# Reading side-chain swaps in a minibinder against SepF

The binder covers a largely hydrophobic face of β-strands on the archaeal cell division protein SepF, along with the loops and a short helical stretch at its rim. It is a helical minibinder of 92 residues.

Target sequence: MGILDKLMGRSGDEDYVNIDLGQFEEVSGGGPSEILVKMAELNDLEVLPEIKTEIERGNLVLVDISPMRREKDLLDEAIGELKASVEDLRGDIAGLGDNLVIVVPRRMRIDREDVLGAED

Starting binder: QFFANFFRNAGGGPDGRMPKPQHQRYMANFIEDARKVGLLSKAEKREQDAVLARQLEKAGDEITLREFRTHVRQLMAALAAASARRAEAQNN

Structure prediction before any mutation:
Amino acid sequence: MGILDKLMGRSGDEDYVNIDLGQFEEVSGGGPSEILVKMAELNDLEVLPEIKTEIERGNLVLVDISPMRREKDLLDEAIGELKASVEDLRGDIAGLGDNLVIVVPRRMRIDREDVLGAED
Amino acid sequence: QFFANFFRNAGGGPDGRMPKPQHQRYMANFIEDARKVGLLSKAEKREQDAVLARQLEKAGDEITLREFRTHVRQLMAALAAASARRAEAQNN
């Protein structure tokens, strides 16, 4: 029983996942070079160019993949295309929990090694 | 609206409320996953864990959608700030 199954199984006024494509919420870190964290929902493949544009702008994008989790082939295609685009931009991509993917621009590559002593 | 669906995916109810323990688990997992992938250092994770603890101390037994949005936005701002610091260090 996954998170999507719990959402789909709950009765009430929220039986549908009715999310507009490409909607973004942004948060500023307040640094000298303003970097935004944009949040997007992966409702279909049309949002991918928008995500690429944000990475080109130097922003982080947090992507909710839950709308597409039941369509495995389409999700795999979307993630594959996103990974290819991010690699072209020399950015990086990683999963966060069950339903989120974060995409980072070139200057913010994800440090998965223990060079900084973060291993435990 | 994005946060409304995000809230439900995190386990929020149709009444716009989420049990505090569920909110705590969701946010703690988010913070730890961010550390695991290198978006937060161990020290930055400890700071965000402390922020979460303070947020939960002020909240009632249930977290409203409004509180959830505030807590998530504060974490996002911290991620952006940490990322900006690393970007500056790498290019300077």
């Amino acid at each position: 029983m996954g998170i999507l199954d719990k959402l789909m199984g709950r009765s009430g006024d929220e039986d549908y996942v009715n999310i507009d494509l490409g909607q973004f919420e942004e948060v500023s870190g307040g640094g000298p070079s303003e970097i935004l964290v944009k949040m997007a929902e992966l409702n279909d493949l049309e949002v991918l160019p928008e995500i690429k544009t944000e990475i080109e702008r130097g922003n982080l994008v947090l992507v909710d993949i839950s709308p597409m989790r039941r369509e495995k082939d389409l999700l795999d295609e979307a993630i594959g295309e996103l990974k290819a685009s991010v690699e072209d931009l020399r950015g990086d991509i990683a999963g966060l929990g069950d339903n989120l993917v974060i995409v980072v621009p070139r200057r913010m590559r994800i440090d998965r090694e223990d060079v900084l002593g973060a291993e435990d | 609206q994005f946060f409304a669906n995000f809230f439900r995916n995190a386990g929020g109810g149709p009444d716009g409320r989420m049990p505090k323990p569920q909110h705590q688990r969701y946010m703690a997992n988010f913070i730890e996953d961010a550390r695991k992938v290198g978006l937060l250092s161990k020290a930055e994770k400890r700071e965000q864990d402390a922020v979460l603890a303070r947020q939960l101390e002020k909240a009632g037994d249930e977290i409203t959608l409004r509180e959830f949005r505030t807590h998530v936005r504060q974490l996002m701002a911290a991620l952006a700030a940490a990322s900006a610091r690393r970007a500056e260090a790498q290019n300077n």

All structures and binding outcomes here are computed, and it would take experiments to confirm them. Each round alters the running best, initially the starting binder, and is compared with it.

## Round 1: N9->W

What happens when a bulky tryptophan replaces asparagine in binder helix 1?

Result: The variant is predicted to bind far more weakly and is set aside. Binder N9 hydrogen-bonds to target S66, whereas with W9 the binder cannot be placed reliably. A large ring probably fits poorly at this polar rim.

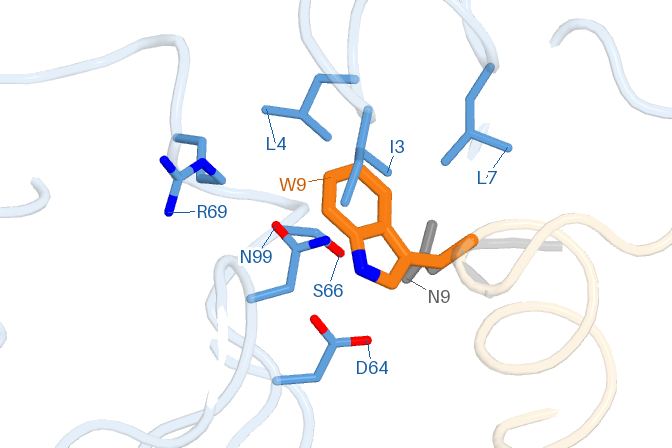
N9->W is laid onto the earlier pose, with the old side chain gray, the new one orange, and target residues including D64, S66 and N99 blue. Only one of the repeated predictions is pictured each time, with dashes for its possible hydrogen bonds; the text counts only contacts that most of the models share.

## Round 2: D33->Q and E88->Q

How does the binder fare with neutral glutamines in place of acids in helices 2 and 4?

Result: Predicted binding is greatly reduced, and neither swap is kept. Beforehand, binder D33 rests against target L96 and hydrogen-bonds to the backbone of target G97, while binder E88 only grazes target S33. The variant has no dependable pose. D33's closer involvement makes its loss the likelier cause, but the paired swaps cannot be separated.

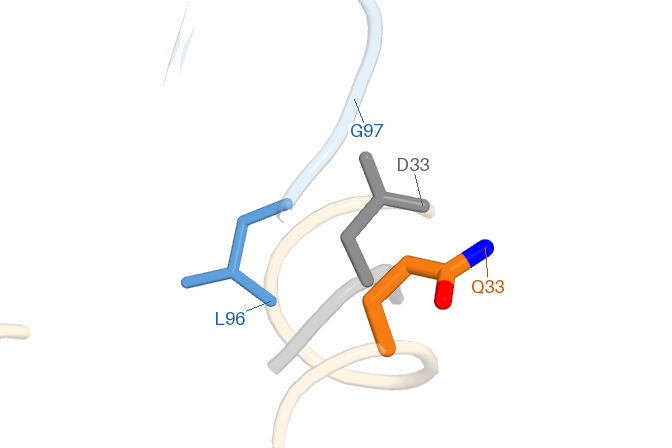
D33->Q is shown beside target L96 and G97.

## Round 3: V37->W

What does a much larger hydrophobic side chain do at this position in helix 2?

Result: It scores far below the running best, so valine stays. Binder V37 nestles among target A94, L96 and I110, and no convincing arrangement emerges with tryptophan. A space that suits a compact, branched side chain may be too small for an indole ring.

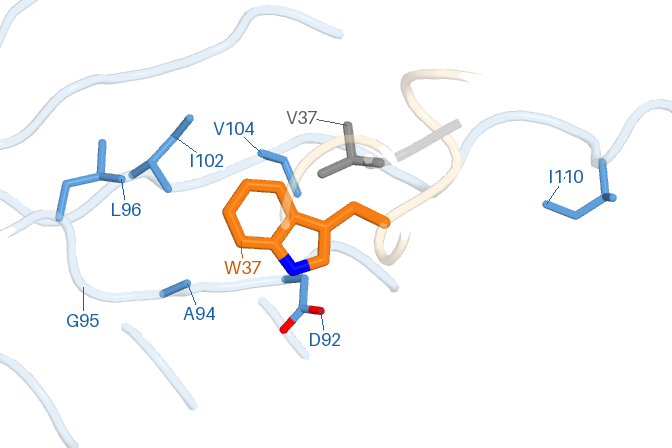
V37->W appears among target residues including A94, L96, I102 and I110.

## Round 4: N9->E

How does glutamate compare with the shorter, neutral asparagine in helix 1?

Result: The swap is predicted to diminish binding sharply and is dropped. The binder's position becomes uncertain, leaving no clear counterpart to N9's hydrogen bond with target S66. Since tryptophan also fares badly, the site seems to prefer a small, neutral polar group. Nearby target D64 might also repel an acid.

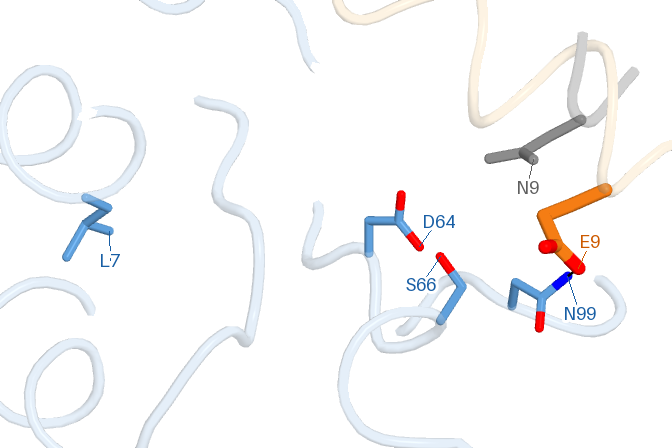
N9->E is drawn with target L7, D64, S66 and N99.

## Round 5: Q1->G and F6->M

What follows from glycine at the binder's N-terminus together with a flexible methionine in helix 1?

Result: This design is predicted to bind far more tightly and becomes the running best. Binder Q1 has no lasting contact, while G1 brushes target E41. Binder F6 lies against target L100, while M6 only skims target D64 and L100.

The gains appear at binder F2, which adds a backbone hydrogen bond with target E41 and settles against target L62 and D64. The swaps may let F2 seat more fully, though neither can be credited alone.

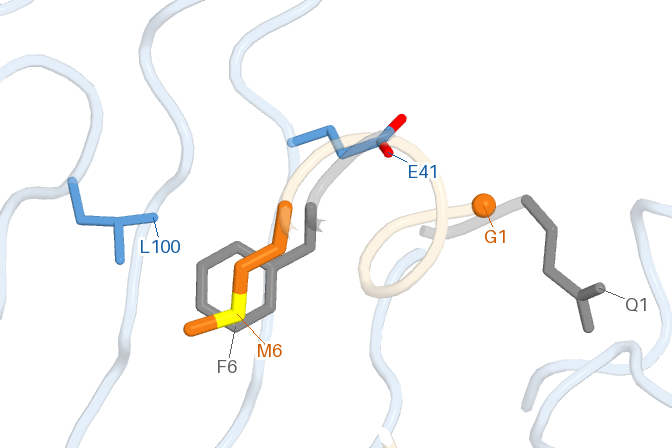
Q1->G and F6->M are shown with target E41 and L100, the old binder laid onto the new pose.

## Round 6: R73->P

What is the effect of proline in place of arginine in helix 4?

Result: The modelled interface deteriorates severely, and arginine is retained. In the running best, binder R73 leans on target V27, whereas P73 scarcely reaches target I19. The binder moves, and its F3 loses contact with target E25. Proline lacks arginine's reach and has no backbone NH, so it may also distort the helix.

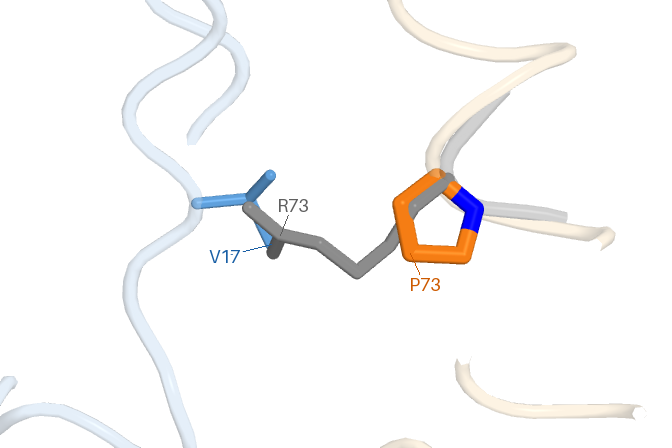
R73->P is shown with target V17, the old binder laid onto the new pose.

## Round 7: S83->D

How does helix 4 respond when a small hydroxyl gives way to a carboxylate?

Result: Predicted binding is reduced, so serine stays. Binder S83 sits against target M108. With D83 the binder is repositioned, and the acid makes only glancing contact with target I35 and L60. These hydrophobic neighbours probably offer a charge little compensation for shedding its water.

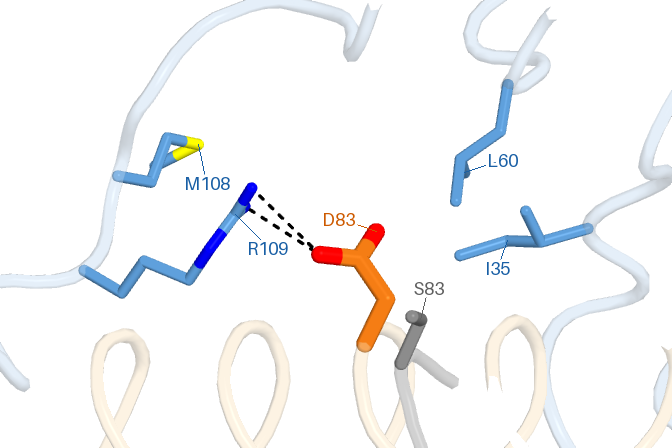
S83->D appears with target I35, L60, M108 and R109.

## Round 8: D33->G

What happens if this side chain in helix 2 is removed altogether?

Result: The variant scores below the running best and is not kept. Binder D33 rests on target L96 in the current pose, and G33 hardly meets it. Lost packing could explain the decline, as could glycine's tendency to loosen a helix.

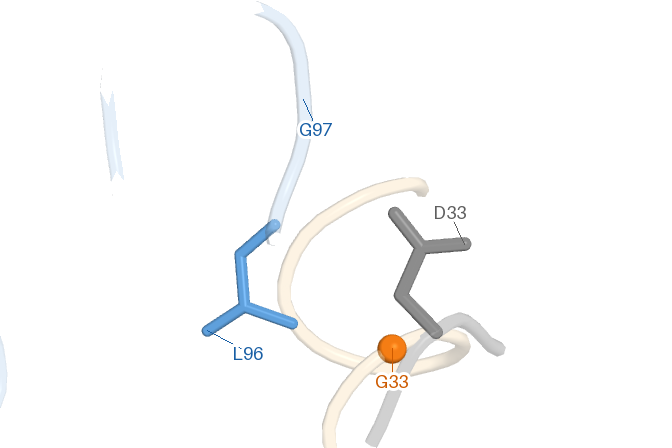
D33->G is drawn next to target L96 and G97.

## Round 9: N5->E

What does exchanging an amide for a longer acid do early in helix 1?

Result: The binder is predicted to bind much more weakly, and the swap is discarded. Binder N5 hydrogen-bonds to target E41, while E5 merely brushes target E41, D64 and S66. The pose changes, and binder N9 parts from target N99. Charged glutamate cannot donate a hydrogen bond through its side chain, and the neighbouring target acids probably repel it.

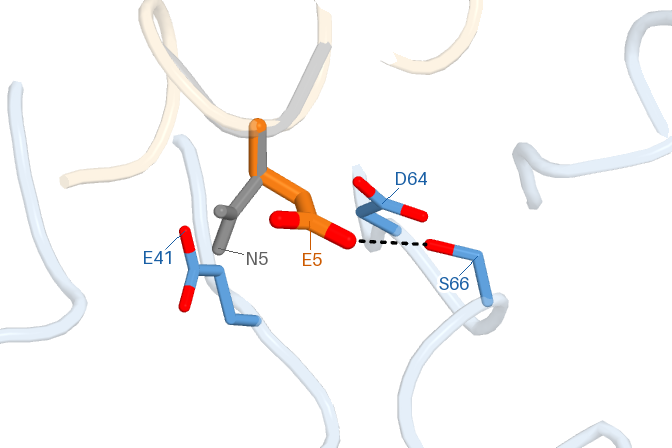
N5->E is shown with target E41, D64 and S66, the old binder laid onto the new pose.

## Round 10: D33->L

How does hydrophobic leucine serve in place of aspartate in helix 2?

Result: It scores far below the running best, which keeps D33. The aspartate lies against target L96, but the leucine variant finds no trustworthy pose. A hydrophobic neighbour does not guarantee a hydrophobic site: the adjacent target backbone may need a polar partner.

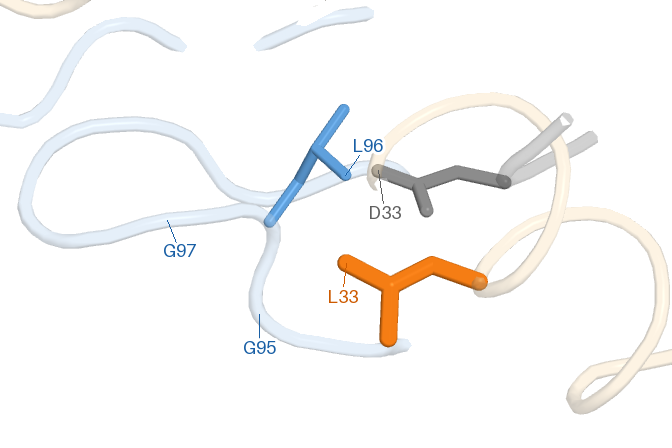
D33->L appears beside target G95, L96 and G97.

## Round 11: F30->L

What comes of trading an aromatic ring in helix 2 for a smaller aliphatic group?

Result: The swap is predicted to boost binding and is carried forward. Binder F30 touches target L62, L96 and L100, while L30 retains only L96. The contacts alone do not explain the gain, although leucine may fit more easily against the strands.

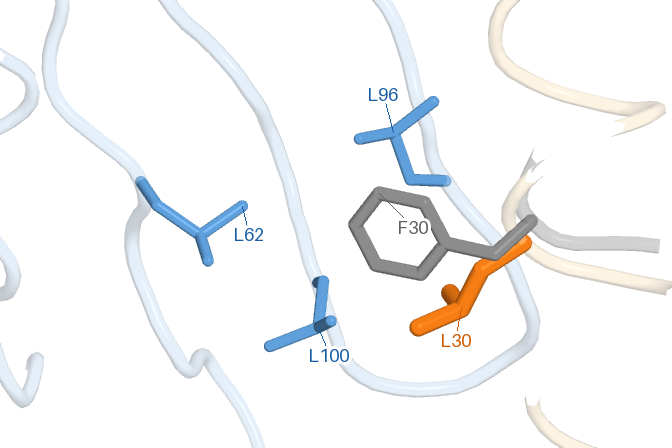
F30->L is shown with target L62, L96 and L100.

## Round 12: R73->K

How does lysine compare with arginine in helix 4, given that both are positive?

Result: The modelled interface deteriorates, so arginine remains. In this running best, binder R73 forms a salt bridge with target E25, hydrogen-bonds to the backbone of target E26 and lies along target V27. K73 holds no stable contact.

As the binder shifts, its F2 loses packing against target E41, and its F3 and R69 lose their packing and salt bridge, respectively, with target E25. Arginine's broad guanidinium group seems to supply a geometry that charge alone cannot.

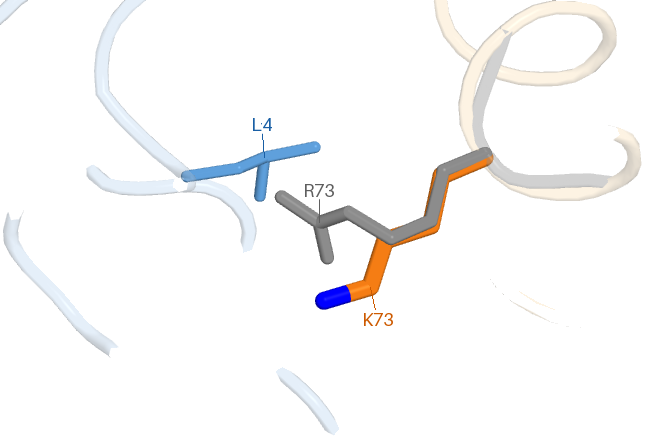
R73->K is shown with target L4, the old binder laid onto the new pose.

## Round 13: M76->A

What happens when a long methionine in helix 4 is trimmed to alanine?

Result: The variant is predicted to bind more weakly and is dropped. Binder M76 spans target V27, V37, M39 and L62, whereas A76 reaches only V27 and V37 of that patch. The binder also moves, separating its A81 from target G29. Methionine's length probably helps fill this hydrophobic surface.

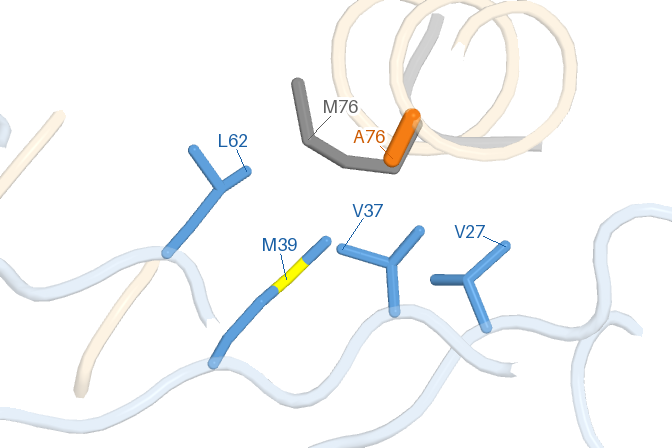
M76->A is drawn among target V27, V37, M39 and L62.

## Round 14: D33->N

What if this helix 2 residue keeps its shape but loses its charge?

Result: Predicted binding is reduced, and aspartate stays. Both side chains rest against target L96, but binder D33 hydrogen-bonds to the backbone of target G97, while N33 bonds to that of L96. The carboxylate may be the better match for this stretch of backbone.

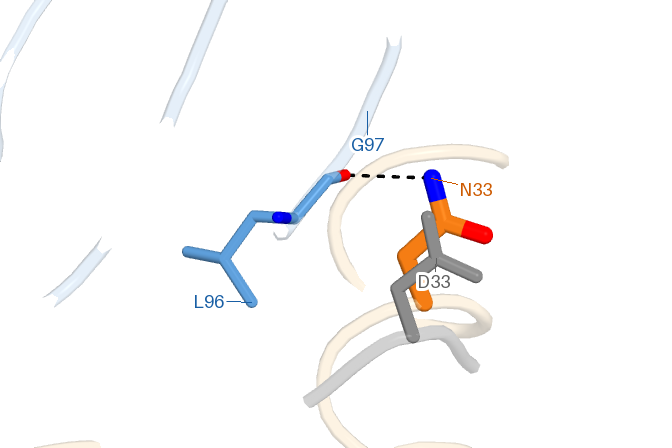
D33->N appears with target L96 and G97.

## Round 15: D33->S and A81->E

How do a small hydroxyl in helix 2 and a new acid in helix 4 work together?

Result: The pair scores below the running best, and neither swap is adopted. Binder S33 preserves aspartate's contact with target L96 and its hydrogen bond to the target G97 backbone. Binder A81 fits against target G29, which E81 only grazes. Either the looser fit there or the lost charge at position 33 could be responsible.

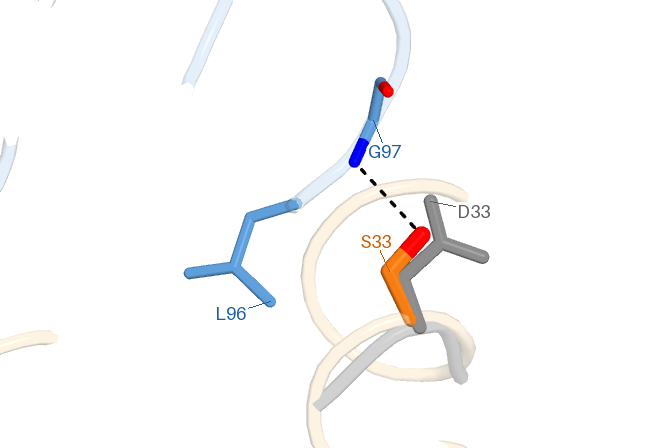
D33->S is shown alongside target L96 and G97.

## Round 16: A34->L

What does extending alanine to leucine do in helix 2?

Result: The modelled interface improves, making this the running best. Binder A34 hardly reaches target L96, whereas L34 sits firmly against it, and binder V37 also gains contact with L96. Leucine plausibly fills spare room over this hydrophobic residue.

Farther away, binder N5 trades its hydrogen bond with target E41 for bonds to target D64 and S66. Binder F2 loses its backbone hydrogen bond with E41, and binder M76 leaves target L62, so the effect may not be purely local.

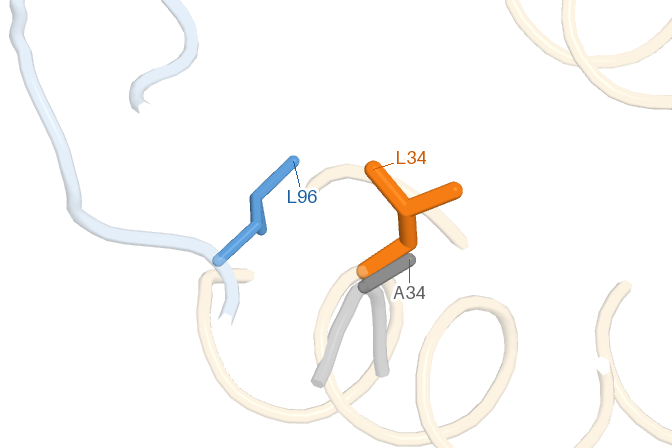
A34->L is drawn beside target L96.

## The resulting design

The best design overall combines Q1->G, F6->M, F30->L and A34->L. It is predicted to bind far more tightly than the start, and its interface is modelled with confidence.

Final binder: GFFANMFRNAGGGPDGRMPKPQHQRYMANLIEDLRKVGLLSKAEKREQDAVLARQLEKAGDEITLREFRTHVRQLMAALAAASARRAEAQNN

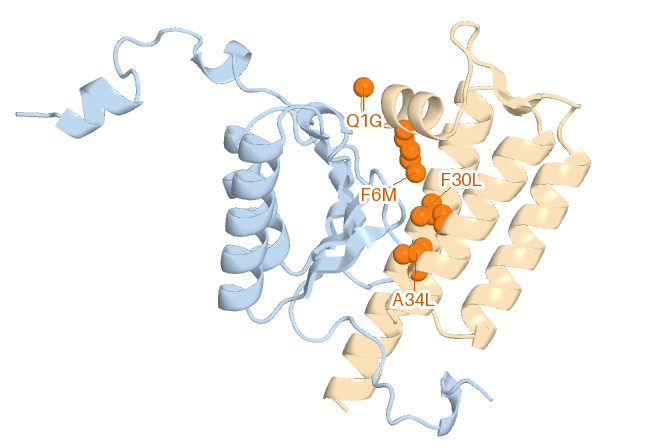
The whole final complex shows the target in pale blue and the binder in pale orange, with side chains that differ from the start as orange spheres.

## What SepF wants from a binder

Over the target's strands, the predictions favor hydrophobic side chains of fitting size. Binder L30, L34 and V37 gather around target L96, binder L39 covers target I102 and V104, and binder M76 and L79 meet target V37. Leucine is preferred to phenylalanine at position 30 and to alanine at 34, while 76 favors methionine's length. In helix 1, binder F2 and F3 supply aromatic packing around target M39, with G1 and M6 favored as a pair.

At the rim, the predictions favor specific polar groups. The small amides of binder N5 and N9 suit the area around target D64 and S66, and binder D33 outscores every replacement tried beside the target G97 backbone. Binder R69 and R73 pair with target E25, and lysine is an inadequate substitute at 73.

The changes to avoid, by these predictions, are tryptophan at binder positions 9 and 37, acids at 5, 9 and 83, leucine or glycine at 33, and proline at 73.